A serine at the start of a helix, flanked by an aspartate and a leucine, is the landmark of this site. It belongs to a carrier domain-containing protein from Actinomycetes, the target of a nanobody that was altered by one or two substitutions at a time. Every structure and every outcome described here was computed, not measured.

The target: MSTAPADVEQTIREFLTRVEKLPEALTPDLPLYADGIGLDSLETAELSAILEDDHGTDPFQGDELPQTVGDILSFYAA

The starting nanobody: EVQLVESGGGLVQPGGSLRLSCAASGRTSSIDVNGWFRQAPGKGRELVASIEASDGSTYYPDSVEGRFTISRDNAKRMVYLQMNSLRAEDTAVYYCAAIRRVSEYPYRPYWGQGTQVTVSS

Here is the predicted structure of the unmutated complex.
């Protein structure tokens, strides 16, 4: 249940490094999909699982789906 | 909106086989990809098989390639995972996943509740 913003950002960095999609600067306004980082459907499911496993909740299961890195971070800051 | 229910898990000896099933209901017409993931005790959830809705292309990581086969029956709204030559390291909870394209957000993953597979002599 610990959800410090830096912990969530680190989870995102580690995942993006593993799938070879970590940008030079990981900023909150970066789009997650084709306009930015370029996650595909399976990578999105993997990230969904990792976030739930590491942080207890899954932003991809809510009514509004994340579109940017900042959307994920804000989900846990609330 | 999409509900997934896994079945077919159980206890099996090394070298044995199991077939997992995933029944889908709800709004399944826009599913982009179906997948199977697994989570071993103390580890994260990892992909073990996927199948593309558009052309039936499959993917397997090296750890299961040649042993696991994903298949999909659209008429029955079923996804299957045939697991052969099972090993102790395959012991895990197996999750069915469906990833749906949505108009405002590209992807929404849906997950089943999981089915336990235990490979032990």
């Amino acid at each position: 249940m610990s959800t410090a913003p830096a912990d969530v950002e680190q989870t995102i960095r580690e995942f993006l490094t593993r799938v070879e999609k970590l940008p030079e600067a990981l900023t909150p306004d970066l789009p997650l999909y084709a306009d930015g980082i370029g996650l595909d459907s399976l990578e999105t499911a993997e990230l969904s699982a990792i976030l739930e496993d590491d942080h207890g909740t899954d932003p991809f299961q809510g009514d509004e789906l994340p579109q940017t890195v900042g959307d994920i971070l804000s989900f846990y800051a609330a | 909106e999409v509900q997934l229910v896994e079945s077919g898990g159980g206890l099996v000896q090394p070298g044995g086989s199991l077939r997992l099933s995933c029944a889908a209901s709800g709004r399944t017409s826009s599913i982009d990809v179906n997948g199977w993931f697994r989570q071993a005790p103390g580890k994260g959830r990892e992909l073990v098989a996927s199948i593309e809705a558009s052309d039936g292309s499959t993917y397997y990581p090296d750890s299961v390639e040649g042993r696991f086969t994903i298949s999909r029956d659209n008429a029955k709204r079923m996804v299957y995972l045939q697991m052969n030559s099972l090993r102790a390291e395959d012991t895990a909870v197996y999750y069915c996943a469906a990833i749906r394209r949505v108009s405002e957000y590209p992807y929404r993953p849906y997950w089943g509740q999981g089915t336990q597979v235990t490979v032990s002599s």

Numbering runs sequentially along each chain, without an antibody scheme. The landmark is the target's S41, between D40 and L42. In the starting model, the nanobody's CDR1 touched S41 and L42, its framework lay along the helix out to the target's D53, and its CDR3 reached the target's Y33, F60 and L65. Each variant was built on, and compared with, the best design so far, called the template.

The predicted consequence of P106S+R108K, both in CDR3, was greatly strengthened binding. Serine kept proline's contact with the target's Y33. Lysine lay against the target's L65 as arginine had, but hydrogen-bonded to the backbone of F60 instead of G62. A more flexible loop or a better-placed bond may have helped, though neither substitution can be credited alone. This variant became the template.

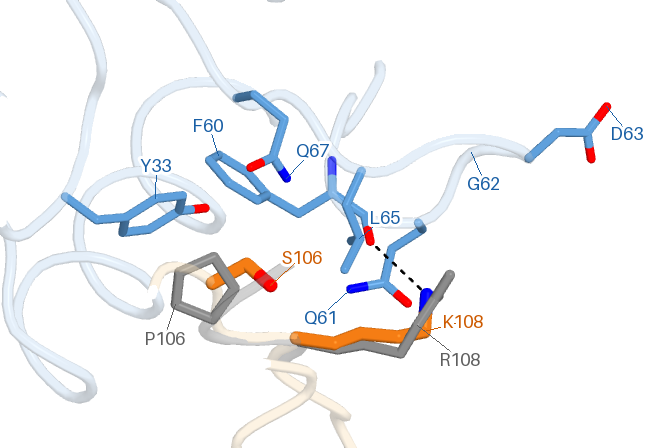
P106S+R108K near the target's Y33, F60, G62 and L65, with old side chains in gray, new ones in orange and target residues in blue. Each close-up shows one of several predicted models, with close polar atoms joined by dashes; the text follows the consensus of the predictions, so the two can differ.

The I99L mutant, also in CDR3, was expected to bind less avidly than the template. Leucine touched the target's S41 and A45, just as isoleucine had. However, the binder's D32 lost its hydrogen bond to S41, and its Y107 slipped off the target's Y33 and D40. Moving the side chain's branch point apparently disturbed the neighbors.

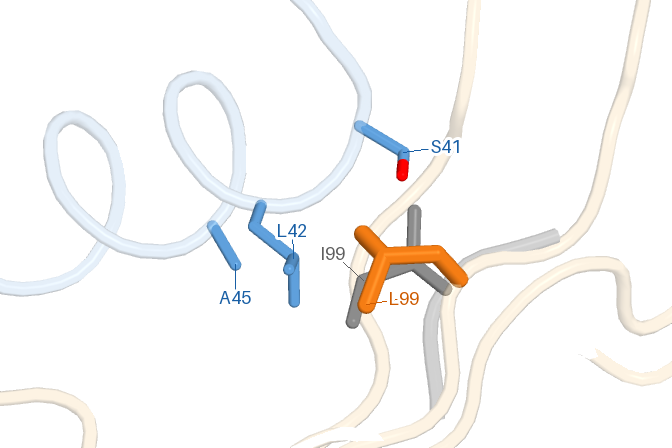
I99L beside the target's S41, L42 and A45.

Relative to the template, V33G in CDR1 made the nanobody a better predicted binder. Valine had rested against the target's L42, whereas glycine made no lasting contact. In the framework, F37 gained the target's A45 and R45 settled against the target's D53, although Q39 lost its hydrogen bond there. Removing bulk may have let the binder sit more comfortably on the helix. V33G was carried forward.

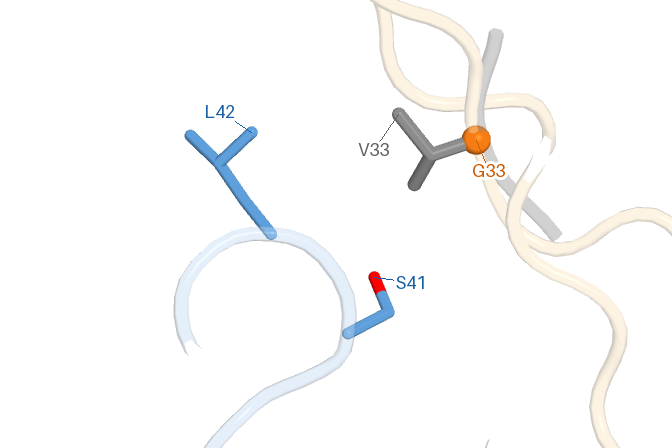
V33G next to the target's S41 and L42.

Modelled engagement of the target by the Y107N variant waned sharply. This CDR3 tyrosine had spread across the target's Y33, D40, S41 and T44. Asparagine made hydrogen bonds with Y33 and T44 but gave up D40 and S41, and the binder's E52 ended up near the like charge of the target's D40. The new bonds seem to have been a poor trade for a broad ring.

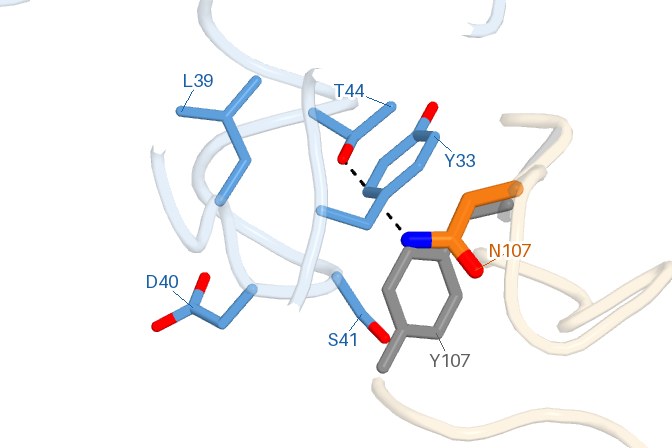
Y107N among the target's Y33, D40, S41 and T44.

For the S50R variant, in CDR2, the predicted strength of binding shrank greatly. Arginine kept serine's contact with the target's L42 and added a salt bridge to D40. But the binder's E52 again approached that aspartate, while its P109 and W111 both lost the target's S48. The long side chain probably shifted the binder at a cost the salt bridge could not repay.

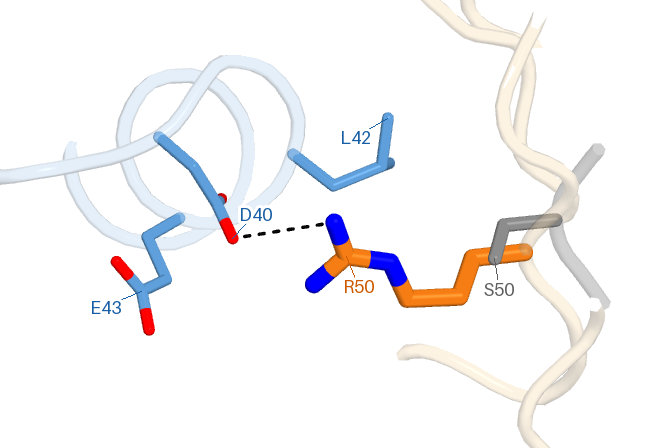
S50R by the target's D40, L42 and E43.

Once V102H+K108V was introduced in CDR3, the computed interaction weakened. Both positions touched the target's L65 before and after, so the contacts do not explain the decline, and it cannot be assigned to either substitution.

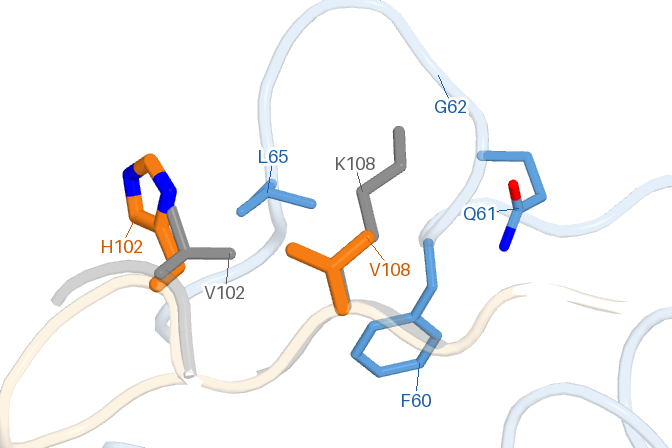
V102H+K108V near the target's F60, G62 and L65.

K108F was predicted to weaken binding severely. Lysine had lain against the target's L65, which might seem a good partner for phenylalanine, but the variant could not be placed reliably on the target. A rigid ring may not fit where a slender, flexible chain did.

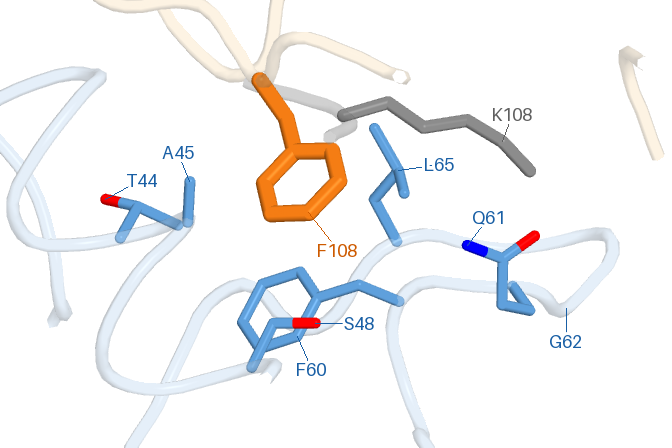
K108F with the target's F60, Q61, G62 and L65.

The Y105R+K108S mutant, again in CDR3, was expected to bind far less avidly than the template. Arginine exchanged tyrosine's contact with the target's A34 for a salt bridge to D35, while serine only grazed F60 and L65. The binder's S106 lost the target's Y33, and its E52 neared the target's D40. Shortening position 108 is a plausible cause, but the arginine could share the blame.

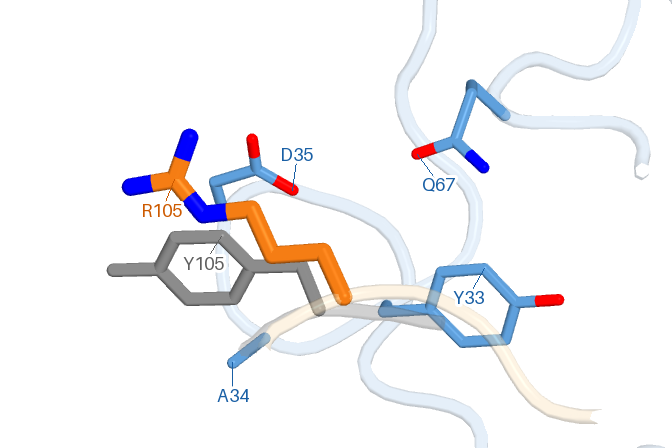
Y105R near the target's Y33, A34 and D35.

S106A left the nanobody a roughly equivalent binder in the predictions. Serine had leaned on the target's Y33, and alanine merely brushed Y33, L65 and Q67. The hydroxyl therefore seemed dispensable. The template kept its serine.

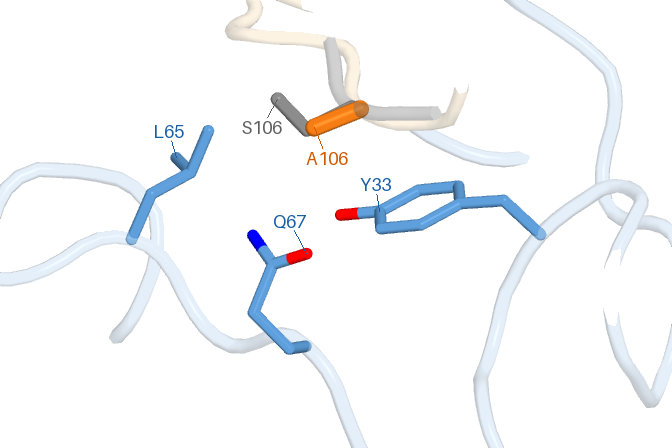
S106A facing the target's Y33, L65 and Q67.

Predicted engagement by the S106Y variant fell steeply. Tyrosine left the target's Y33 to lie against Q67 and hydrogen-bond with it. Set beside the alanine result, this suggests that the position suits a small side chain, and that a large one must turn elsewhere.

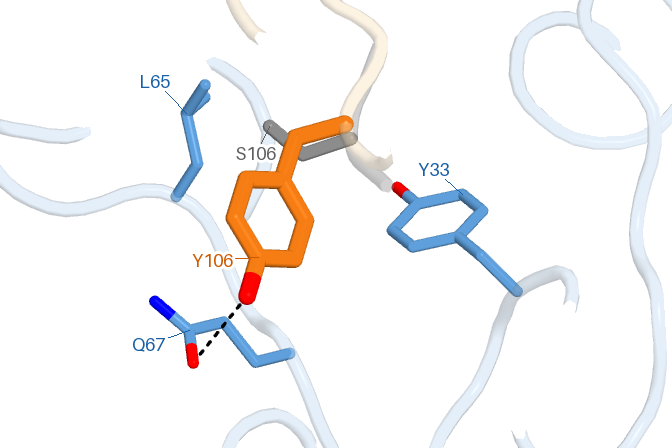
S106Y with the target's Y33, L65 and Q67.

For the Y105Q variant, the computed strength of binding stayed about the same. Where tyrosine had rested on the target's A34, glutamine hydrogen-bonded to that residue's backbone. This loop of the target apparently accepted either kind of contact, and the template was unchanged.

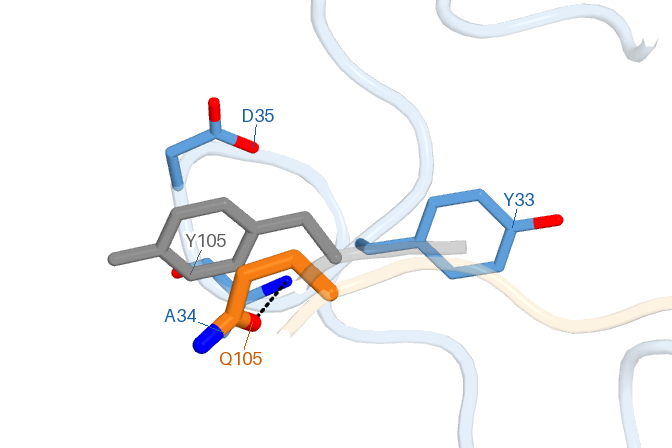
Y105Q beside the target's Y33, A34 and D35.

Once K108S+P109E was introduced, the modelled interaction weakened drastically, and no dependable arrangement of the complex emerged. Besides lysine's contact with the target's L65, the template had a CDR3 proline nestled against the target's A45, S48 and F60, with a backbone hydrogen bond to Q61. Glutamate would bring charge to a largely nonpolar patch and loosen the backbone, although its effect was not separated from the serine's.

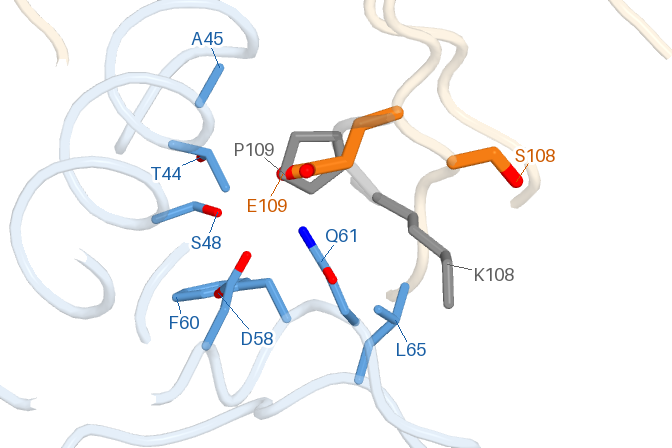
K108S+P109E near the target's A45, S48, F60, Q61 and L65.

The expected consequence of S50R+Y107A was much weaker binding. Arginine again bridged to the target's D40 and touched L42, with the binder's E52 close to D40 once more. Alanine barely reached the target's Y33 and T44 and lost tyrosine's contacts with D40 and S41. S50R had already fared badly alone, and removing the ring offered no rescue.

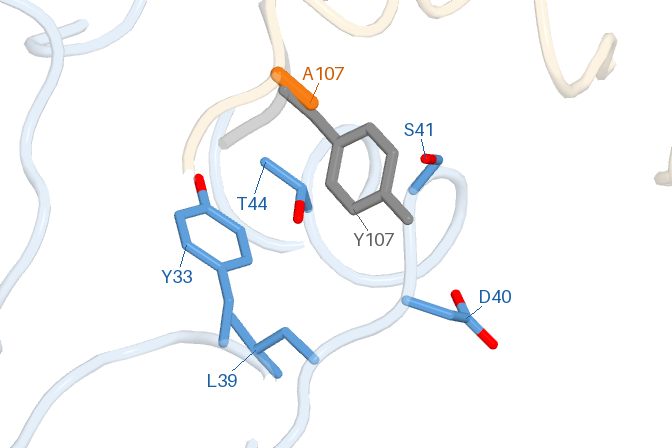
Y107A with the target's Y33, D40, S41 and T44.

The D32N+Y107Q mutant was predicted to bind far less avidly than the template. In CDR1, asparagine lost the hydrogen bond that aspartate had made to the target's S41 and hardly touched it. Glutamine retained the target's Y33 and S41 but not D40 or T44. Both changes thinned the contacts around the landmark serine, so either could have mattered.

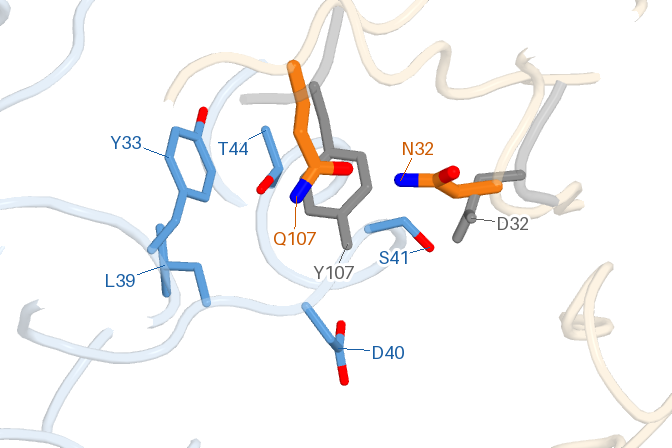
Y107Q among the target's Y33, D40, S41 and T44.

Relative to the template, G33V+I99A made a better predicted binder. The restored valine touched both S41 and L42 of the target, while alanine kept S41 and gave up A45. The binder's V102 also left the target's L65. This variant became the template.

It differed from the earlier P106S+R108K design only by I99A, so alanine was favored over isoleucine when position 33 was valine. The two positions plausibly compete for room near the target's S41, which would explain why trimming either one helped.

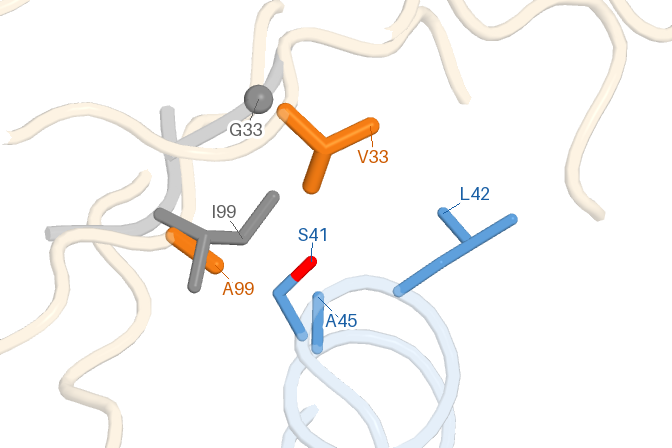
G33V+I99A by the target's S41, L42 and A45.

Computed engagement by the V33L+S106W variant dropped markedly. Leucine held the target's L42 but lost valine's contact with S41. Tryptophan extended beyond the target's Y33 to L65 and Q67, yet the binder's Y107 lost Y33 and its S50 lost L42. The result echoed S106Y and suggested crowding at 106, though leucine may have contributed.

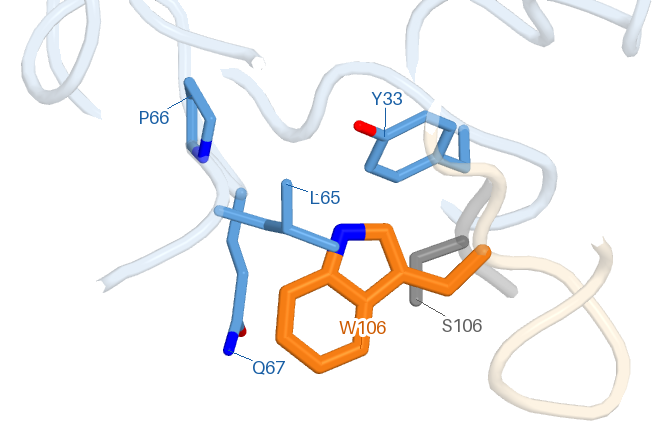
S106W against the target's Y33, L65 and Q67.

For the K108F+P109T variant, the predicted strength of binding shrank greatly, and its position on the target was uncertain. In the template, lysine had hydrogen-bonded to the target's F60 backbone and touched L65, while proline met T44, A45, S48, F60 and Q61. K108F alone had similarly unsettled an earlier template, so little can be concluded about threonine.

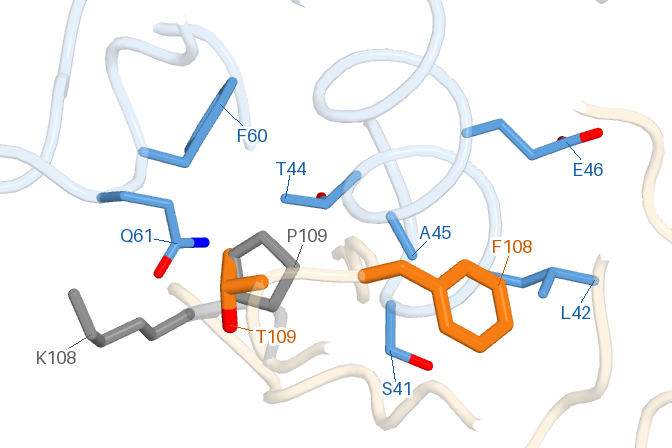
K108F+P109T laid onto the earlier design's pose, near the target's T44, A45, F60 and Q61.

Once V33I was introduced, the modelled interaction persisted essentially unaltered. Isoleucine touched the target's S41 and L42 as valine had. Both branch close to the backbone, and the extra carbon seemed neither to help nor to hinder. The template kept valine.

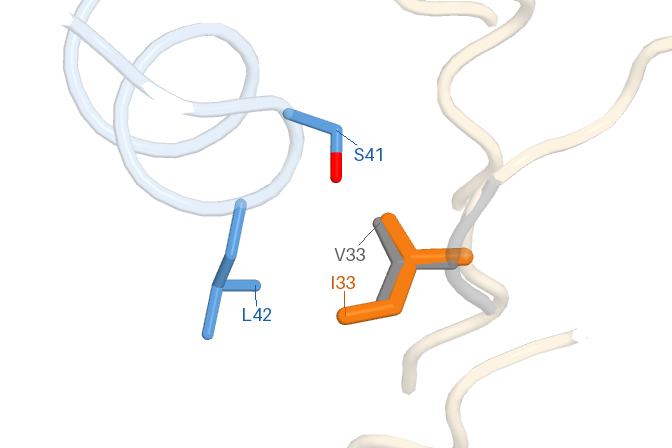
V33I next to the target's S41 and L42.

The predicted consequence of A99S+Y105F was largely preserved binding. Serine kept alanine's contact with the target's S41 and added a hydrogen bond to its backbone. Phenylalanine covered the target's A34 and D35 as tyrosine had. These conservative changes brought no net gain and were not kept.

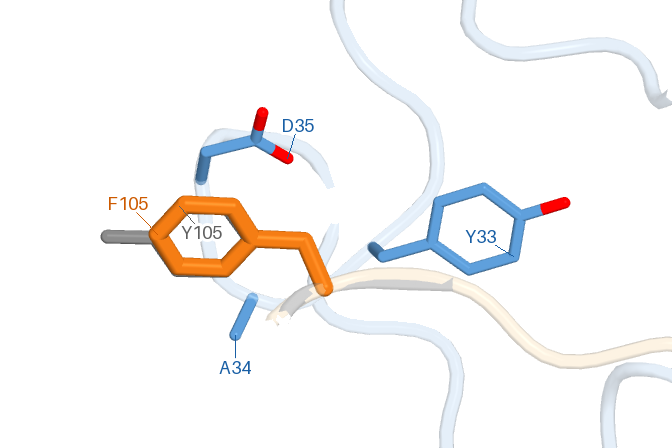
Y105F beside the target's Y33, A34 and D35.

The best design overall was thus the template produced by G33V+I99A. With valine back at position 33, it differed from the start by I99A+P106S+R108K, all in CDR3. It was predicted to bind far better than the starting nanobody, with a confidently modelled interface.

Its sequence: EVQLVESGGGLVQPGGSLRLSCAASGRTSSIDVNGWFRQAPGKGRELVASIEASDGSTYYPDSVEGRFTISRDNAKRMVYLQMNSLRAEDTAVYYCAAARRVSEYSYKPYWGQGTQVTVSS

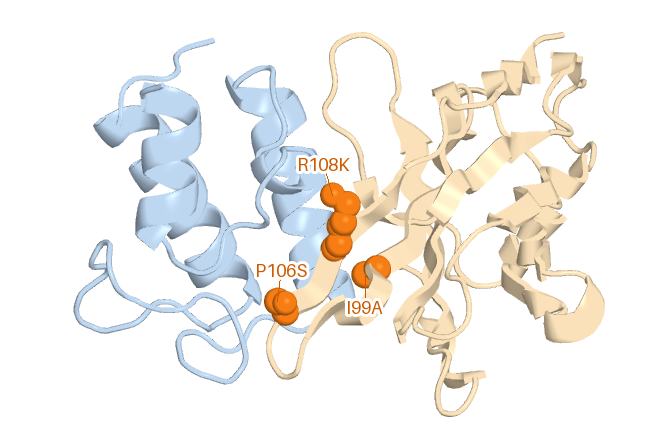
The whole final complex, with the target in pale blue, the binder in pale orange and the side chains that differ from the start as orange spheres.

Against this target, the predictions favor a close, uncrowded fit around S41 and L42. On the binder, that means D32 to hydrogen-bond with the serine, valine or isoleucine at 33, a small residue such as alanine or serine at 99, and serine rather than arginine at 50. They favor the broad ring of Y107 across the target's Y33, D40, S41 and T44, with a small neighbor at 106. K108 suits the target's F60 backbone and L65, and P109 the patch around A45 and F60, although proline was never replaced alone. Position 105 is more forgiving, accepting tyrosine, phenylalanine or glutamine. The framework's F37, R45, L47 and W111 line the target's helix, with R45 bridging to its E52 and D53, but these were never varied.

The predictions disfavor leucine at 99, large rings at 106 or 108, and smaller replacements for Y107. Variants that brought the binder's E52 near the target's D40 all fared badly, as did those that added an arginine salt bridge to D40 or D35. In these models, a new polar bond was worth little when the surrounding fit suffered.